The target is a CRAL-TRIO domain-containing protein from Mesangiospermae, possibly a single domain of it.

Target sequence: MDQKHEMAVSKMRELVETQGIPTQKCLDQTFLRFLKAKSMNPEKAAKMFVEREKWREEFVPLGFIPESEIADQLGDKKIYLQGLTKIGQHPFLICISSRHFTSASKDPLQFKKFIVYLFDKAIASSFNEGKEIGNEKIMAAVDLKSFPYKSIDARGFTITFNLLKAYYPGRLGKMYMLNAPGFFVSFWRMFSVFLDKDIQERIIFVSSEKEKESFIKEIGGEILPEENGGQSKLIAVQDVIIHSQINDPMS

Starting minibinder sequence: SLSEEEKKTLEYLYTNGEGQSGPIEVPVPKNVPLSKEFERKFGEAFEKYKKKFSELHNLEDLSEDEIFDKVESLQELFKPLMDITEEENRRAAQ

This is the structural model for those sequences.
């Protein structure tokens, strides 16, 4: 970490502590993610961090989301946590959208809890064997093969990306849209105007053979399911066991 | 072959607005003449969609519900575009 980054992190840490939040368990890399989200402005980054910490105390009082609170979403069996990518060793989430789908509008609070559960579990899975917390971007794919128009879940997308923007800055690596039908691309172009540019740039539609080859090379055939060019079985997110201790649990 | 109006409508269908390149990926058969009824109905529906889309402003500080409401209202205008296109595809496949 260079001297400019060290100075900004030190200033941000001071500002956060002035707000009454101890920072001794927070990694410098955590603060750097917030700084980058706020154009390296320590005052804005500290405000964002403090708001995130208050939100976590209220929304995740146990430090984790109990699976009993998200049973409907887990029951769809549409989200899989496949392991670490070949390039970058990032946790890889994949959604198989052709499966049963419980709309976010049915229970928006449960859906929000489910997304927090997914992000937290993916992050936790990247800490195996003492890996640094600051390098844990989440890689994602959504397989849209046979995806019907009526399954577009606008509230679900809105909840997901608002959480990323507000509370998980710097955590999205790339999100690959696989086998997207034309109506979904059109929906996405409309929806994307509500996204920050940095998030928009991380959304990758995979269509050409070159793009498919790049996707497989980056994620790795050992963790990709066969239908997406790999050799792995699907591992439902609820079936993943986390054995690692988390040093900076939510940052 | 296509009239000049039909060409303009198709070009509009494959353009998603201000400086963004690329088609609206609606599965319209490209090698079959499009009916005048399709072009009229799609054109009218797309103008409503484009107008609503152009009214978007002050997007930076919207709440979750405000974003959803705007997305939902646009999605309601987008659905007729899909329905009209699917009807034309069925006609063209006969």
């Amino acid at each position: 970490m260079d001297q400019k980054h060290e100075m900004a992190v030190s200033k941000m840490r001071e500002l956060v502590e002035t707000q009454g939040i101890p920072t001794q368990k927070c990694l410098d890399q955590t603060f750097l993610r917030f700084l980058k989200a706020k154009s390296m402005n320590p005052e804005k980054a500290a405000k964002m961090f403090v708001e995130r910490e208050k939100w976590r105390e209220e929304f995740v009082p146990l430090g984790f989301i109990p699976e009993s609170e998200i049973a409907d979403q887990l029951g769809d069996k549409k989200i899989y946590l496949q392991g670490l990518t070949k390039i970058g060793q990032h946790p890889f989430l994949i959604c198989i959208s052709s499966r049963h789908f419980t709309s976010a509008s049915k229970d928006p609070l449960q859906f929000k809890k489910f997304i927090v559960y997914l992000f937290d579990k993916a992050i936790a899975s990247s800490f195996n064997e003492g890996k640094e917390i600051g390098n844990e971007k989440i890689m994602a794919a959504v397989d849209l093969k046979s995806f019907p128009y009526k399954s577009i879940d606008a509230r679900g997308f809105t909840i997901t990306f608002n959480l990323l923007k507000a509370y998980y800055p710097g955590r999205l690596g790339k999100m690959y849209m696989l086998n997207a039908p034309g109506f979904f691309v059109s929906f996405w172009r409309m929806f994307s105007v509500f996204l920050d540019k940095d998030i928009q740039e991380r959304i990758i539609f995979v269509s050409s053979e070159k793009e498919k080859e790049s996707f497989i090379k980056e994620i790795g055939g050992e963790i990709l399911p066969e239908e997406n060019g790999g050799q792995s079985k699907l591992i439902a997110v609820q079936d993943v066991i986390i054995h690692s201790q988390i040093n900076d649990p939510m940052s | 072959s296509l009239s000049e109006e039909e060409k303009k409508t198709l070009e509009y269908l494959y353009t998603n607005g201000e400086g963004q390149s690329g088609p609206i990926e609606v599965p319209v058969p490209k090698n079959v003449p499009l009916s005048k009824e399709f072009e009229r109905k799609f054109g009218e529906a797309f103008e409503k969609y484009k107008k609503k889309f152009s009214e978007l402003h002050n997007l930076e500080d919207l709440s979750e519900d405000e974003i959803f409401d705007k997305v939902e209202s646009l999605q309601e205008l987008f659905k007729p575009l899909m329905d009209i296109t699917e009807e034309e595809n069925r006609r063209a496949a006969q």

All structures and outcomes here were predicted computationally, and none has been tested by experiment.

Round 1 made the change F78R, which was computed to be strongly unfavorable. In the starting design, the first baseline, binder Phe78 lay in the second helix against target Tyr149 and Ser186. With arginine there, the binder could not be placed reliably. A flexible, charged side chain was probably a poor substitute for an aromatic ring on this partly nonpolar surface.

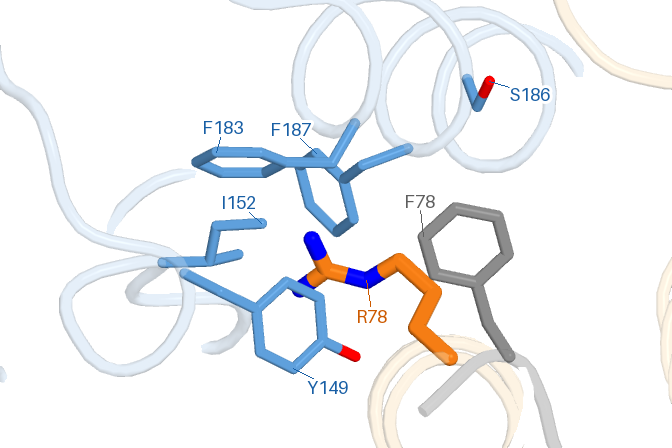
F78R, with the variant overlaid on the earlier pose, showing the old side chain in gray, the new one in orange and target Tyr149, Ile152, Phe183, Ser186 and Phe187 in blue. Dashes in these pictures mark polar contacts in a single prediction; only those that persist from model to model count as bonds in the text.

Round 2 paired D65Y with Q75N in the second helix, and the result was computed to be very unfavorable. Binder Asp65 had formed a salt bridge with target Arg155, while binder Gln75 had grazed target Tyr149, Ile152, Ala154 and Met190. The variant had no dependable binding position. Tyrosine removed a negative charge and asparagine shortened a side chain's reach, so either could have been responsible.

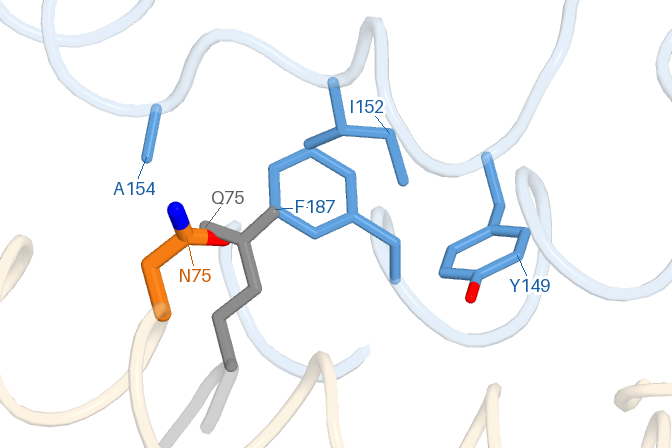
Q75N beside target Tyr149, Ile152, Ala154 and Phe187.

In round 3, L59S was computed to be unfavorable. Binder Leu59, in the loop between the helices, had rested against target Val193 and Phe194. The serine variant's placement was uncertain, plausibly because a small polar residue could not cover those hydrophobic side chains.

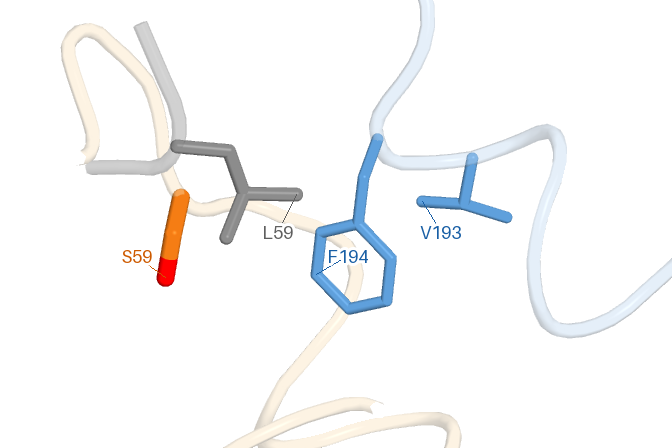
L59S with target Val193 and Phe194.

The changes of round 4, N16D and Y49K, were together computed to be highly unfavorable. Binder Asn16 had leaned on target Arg189 from a loop, and binder Tyr49, in the first helix, had brushed target Met190. An aspartate near an arginine might seem attractive, but no trustworthy arrangement emerged, and its effect could not be separated from that of trading an aromatic ring for lysine.

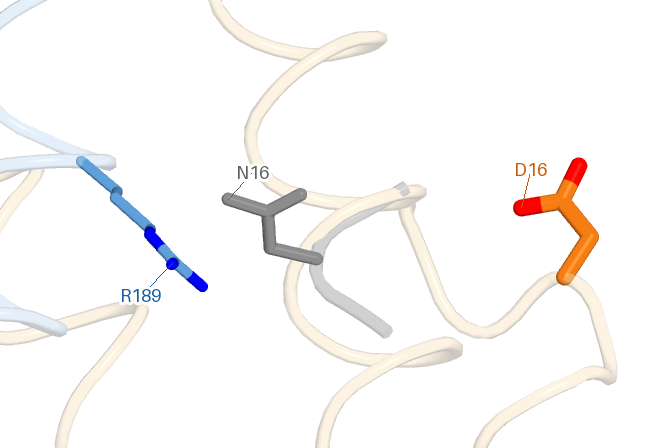
N16D near target Arg189, with the variant overlaid on the earlier pose.

Round 5 combined E6D and P80T, a pair computed to be strongly favorable, and both entered the baseline. Neither position, one in an early loop and the other in the second helix, touched the target consistently before or after. The binder nevertheless settled differently: its Phe68 gained target Thr158 and Ile159, and its Val71 gained target Ala154. Meanwhile, binder Leu59 left target Val193, binder Leu62 left target Phe194, and the salt bridge from binder Glu64 to target Lys112 disappeared. Removing a proline may have relaxed the helix, but neither change was tested alone.

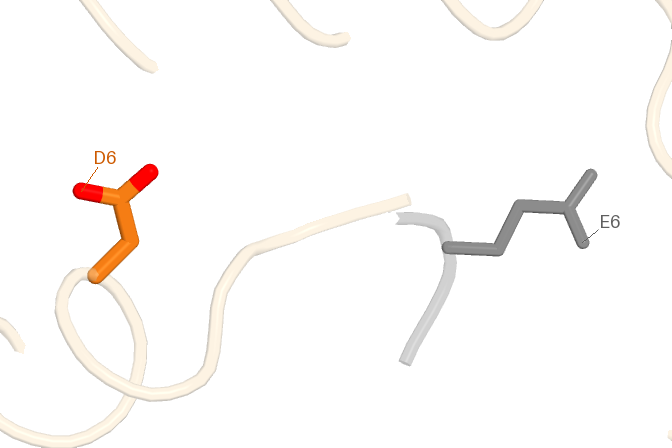
E6D, with the old binder overlaid on the new pose and no target residue near enough to draw.

For round 6, Q75Y with F78G was computed to be very unfavorable. In the baseline, binder Gln75 lay against target Ile152 and Ala154 and hydrogen-bonded to the latter's backbone. Binder Phe78 nestled among target Ile152, Phe183, Ser186 and Phe187. The variant could not be positioned with any certainty. Glycine removed the ring and tends to weaken helices, while tyrosine replaced a hydrogen-bonding amide with something bulkier; both may have hurt.

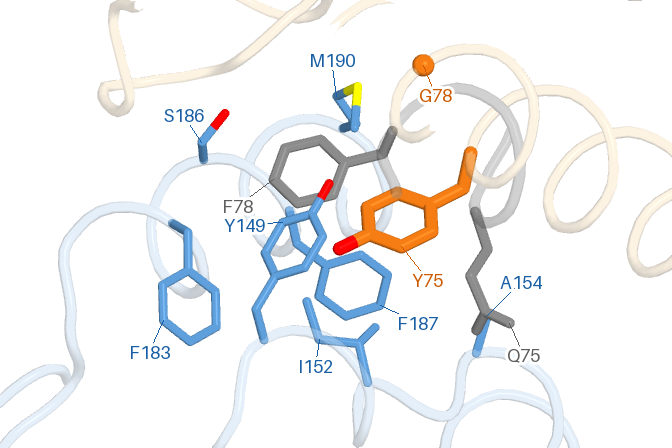
Q75Y and F78G among target Tyr149, Ile152, Ala154, Phe183, Ser186, Phe187 and Met190.

K70L and V71F came together in round 7 and were computed to be strongly unfavorable. Both second-helix positions kept their partners on the target: Phe194 for position 70, and Ala154, Phe191 and Phe194 for position 71. Elsewhere, binder Phe53 and Leu62 gained target Phe194 and binder Glu64 reached target Asn162, but binder Phe53, Leu56 and Phe68 lost target Met190, Phe194 and Ile159, respectively. The added bulk may have disturbed the fit, though the pair did not reveal which change mattered.

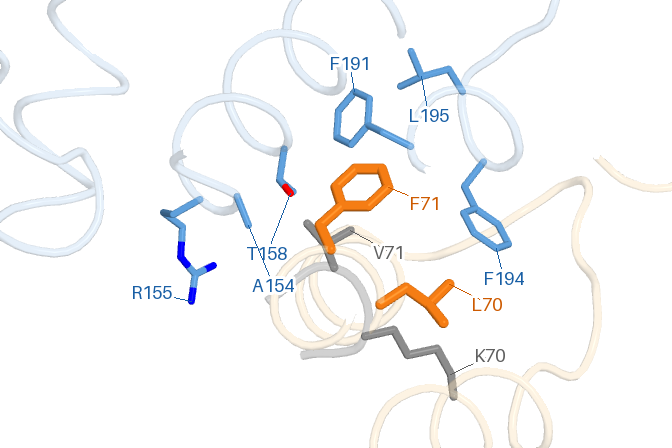
K70L and V71F with target Ala154, Arg155, Thr158, Phe191, Phe194 and Leu195.

Round 8 tried E72D, which was computed to be favorable and joined the baseline. Binder Glu72, in the second helix, had formed a salt bridge with target Arg155. Aspartate preserved that bridge and also lay snugly against the arginine as the binder repositioned. The shorter side chain probably held the same charge in a better geometry.

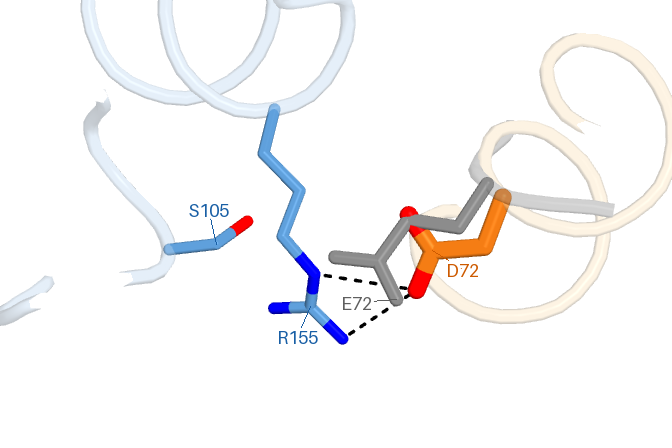
E72D near target Ser105 and Arg155.

L56Y, in round 9, was computed to be highly unfavorable. Binder Leu56 had met target Phe194 from the loop between the helices, and tyrosine did too. The binder moved, and its Phe78 picked up target Met190. These contacts did not explain the decline, although the larger ring may have been hard to accommodate.

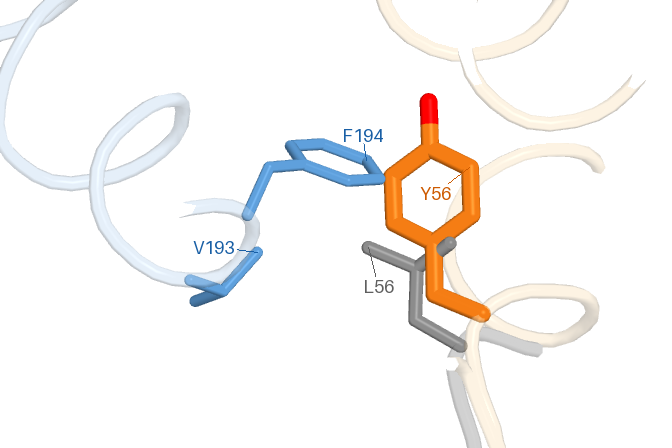
L56Y beside target Val193 and Phe194.

Round 10 introduced D72I, a change computed to be unfavorable. Binder Asp72 had both touched target Arg155 and paired with its charge, whereas isoleucine only skimmed it. Together with round 8, this suggested that the position benefited from an acid, preferably a short one.

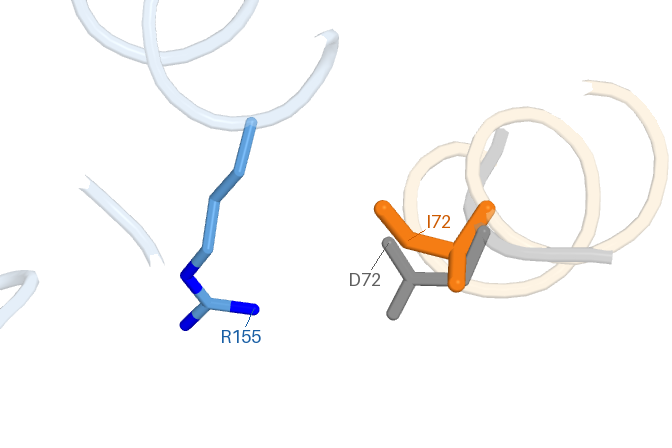
D72I with target Arg155.

In round 11, K36E was computed to be essentially neutral and was not kept. Neither lysine nor glutamate at this first-helix position had a lasting contact with the target, which probably explained why reversing the charge mattered so little.

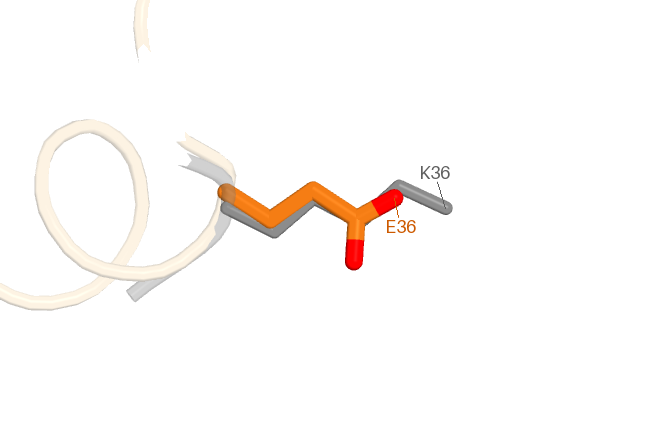
K36E, with no target residue near enough to draw.

Round 12 brought L74R, computed to be very unfavorable. Binder Leu74, in the second helix, had sat against target Met190 and Phe194, and arginine reached both as well. However, the binder was displaced: its Phe53 lost target Met190 and Val193, and its Ile67 lost target Phe194. Binder Pro23 gained a backbone hydrogen bond to target Arg189 and binder Phe78 reached target Met190, evidently without compensating. A charge within this hydrophobic cluster was the likely problem.

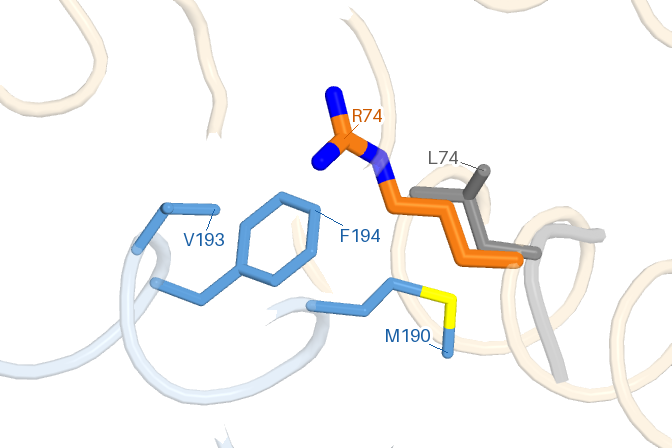
L74R among target Met190, Val193 and Phe194.

Made alone in round 13, V71F was computed to be strongly unfavorable. Binder Val71 had fitted against target Ala154, Phe191 and Phe194, and phenylalanine added target Phe187 and Met190. Yet the binder moved, and its Phe53, Phe68 and Asp72 lost their packing against target Val193, Ile159 and Arg155, respectively. The ring seemed to act as a wedge, gaining contacts at its neighbors' expense. It may have done similar harm in round 7.

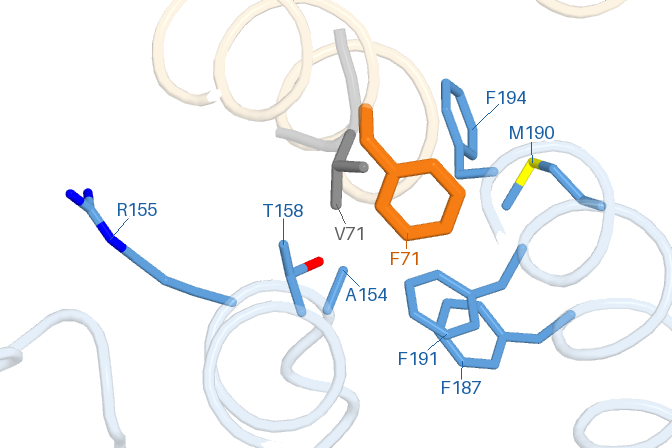
V71F surrounded by target Ala154, Arg155, Thr158, Phe187, Met190, Phe191 and Phe194.

Round 14 tested L13P, which was computed to be highly favorable and became part of the baseline. Binder Leu13, in a loop, had only grazed target Phe183 and Ser186, and proline made no persistent contact. As the binder resettled, its Gln20 met target Val193 and its Pro23 formed a backbone hydrogen bond with target Arg189. Proline restricts the backbone, so it may have helped indirectly by shaping the loop.

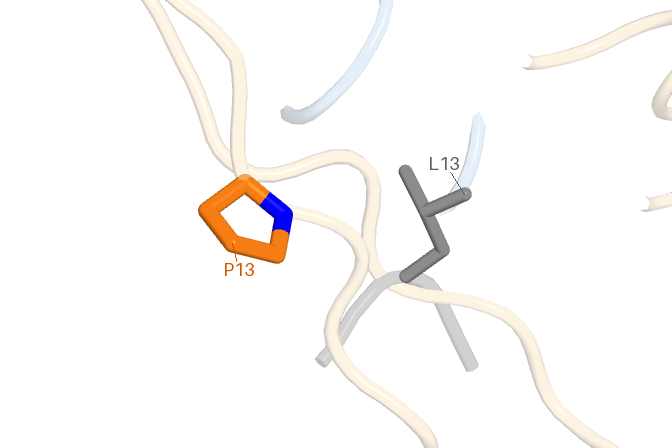
L13P, with the old binder overlaid on the new pose and no target residue near enough to draw.

The change in round 15, S21Y, was computed to be unfavorable. Binder Ser21, another loop residue, had lightly touched target Arg189, and tyrosine merely brushed that residue and target Val193. Binder Gln20 lost target Val193, and binder Pro23 lost both its packing and its hydrogen bond with target Arg189. Farther away, binder Glu64 regained its salt bridge to target Lys112, and binder Met82 and Glu86 settled against target Phe183 and Tyr149, respectively. Disturbing the loop apparently outweighed those gains.

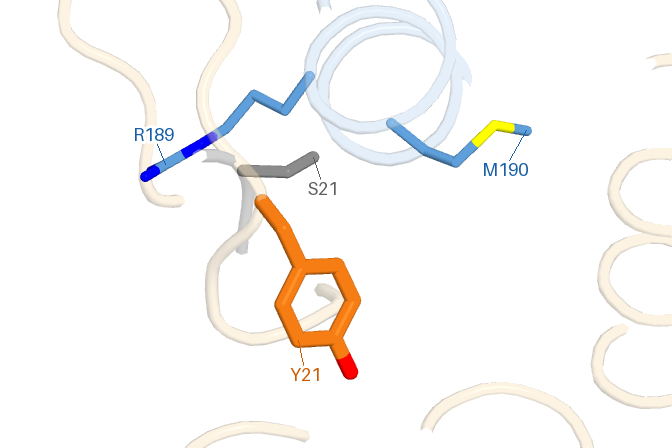
S21Y near target Arg189 and Met190.

In round 16, F68M was computed to make little difference, and the baseline stood. Binder Phe68, in the second helix, had covered target Arg155, Thr158 and Ile159. Methionine kept Arg155 and Thr158 but not Ile159, suggesting that a flexible hydrophobic side chain could do most of the ring's work.

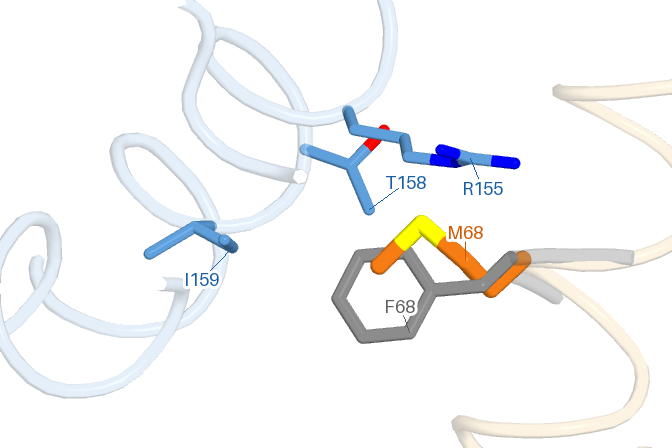
F68M with target Arg155, Thr158 and Ile159.

The best design carried E6D, L13P, E72D and P80T. It was computed to be far more favorable than the start, with a confidently predicted interface.

Final sequence: SLSEEDKKTLEYPYTNGEGQSGPIEVPVPKNVPLSKEFERKFGEAFEKYKKKFSELHNLEDLSEDEIFDKVDSLQELFKTLMDITEEENRRAAQ

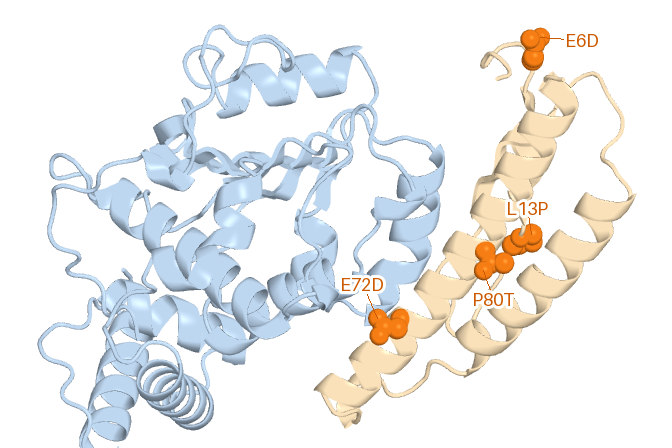
The whole final complex, with the target in pale blue, the binder in pale orange and the side chains that differ from the start as orange spheres.

Against this target, the predictions favored closely fitted hydrophobic side chains over target Met190, Phe191, Val193 and Phe194. Binder Phe53, Leu56, Leu59, Ile67, Val71 and Leu74 supplied much of that surface, with leucine preferred to the alternatives tried at 56, 59 and 74, and compact valine to phenylalanine at 71. Binder Phe78 provided a ring against target Ile152, Phe183 and Phe187, while position 68 accepted either phenylalanine or methionine.

Around this core, the predictions favored a short acid at binder position 72, facing target Arg155. The best design also used binder Gln75 and Lys79 to hydrogen-bond to the target backbone at Lys150, Ile152 and Ala154, and binder Asp83 and Glu86 to engage target Tyr149, though none was varied alone. Proline at binder position 13 and a small residue at 21 appeared to support the loop's hold on target Arg189 and Val193, and Asp6 and Thr80 helped as a pair without steady target contact. The changes to avoid, by these predictions, were arginine at 74 or 78, serine at 59, loss of the acid at 72, and bulky rings at 21, 56 or 71.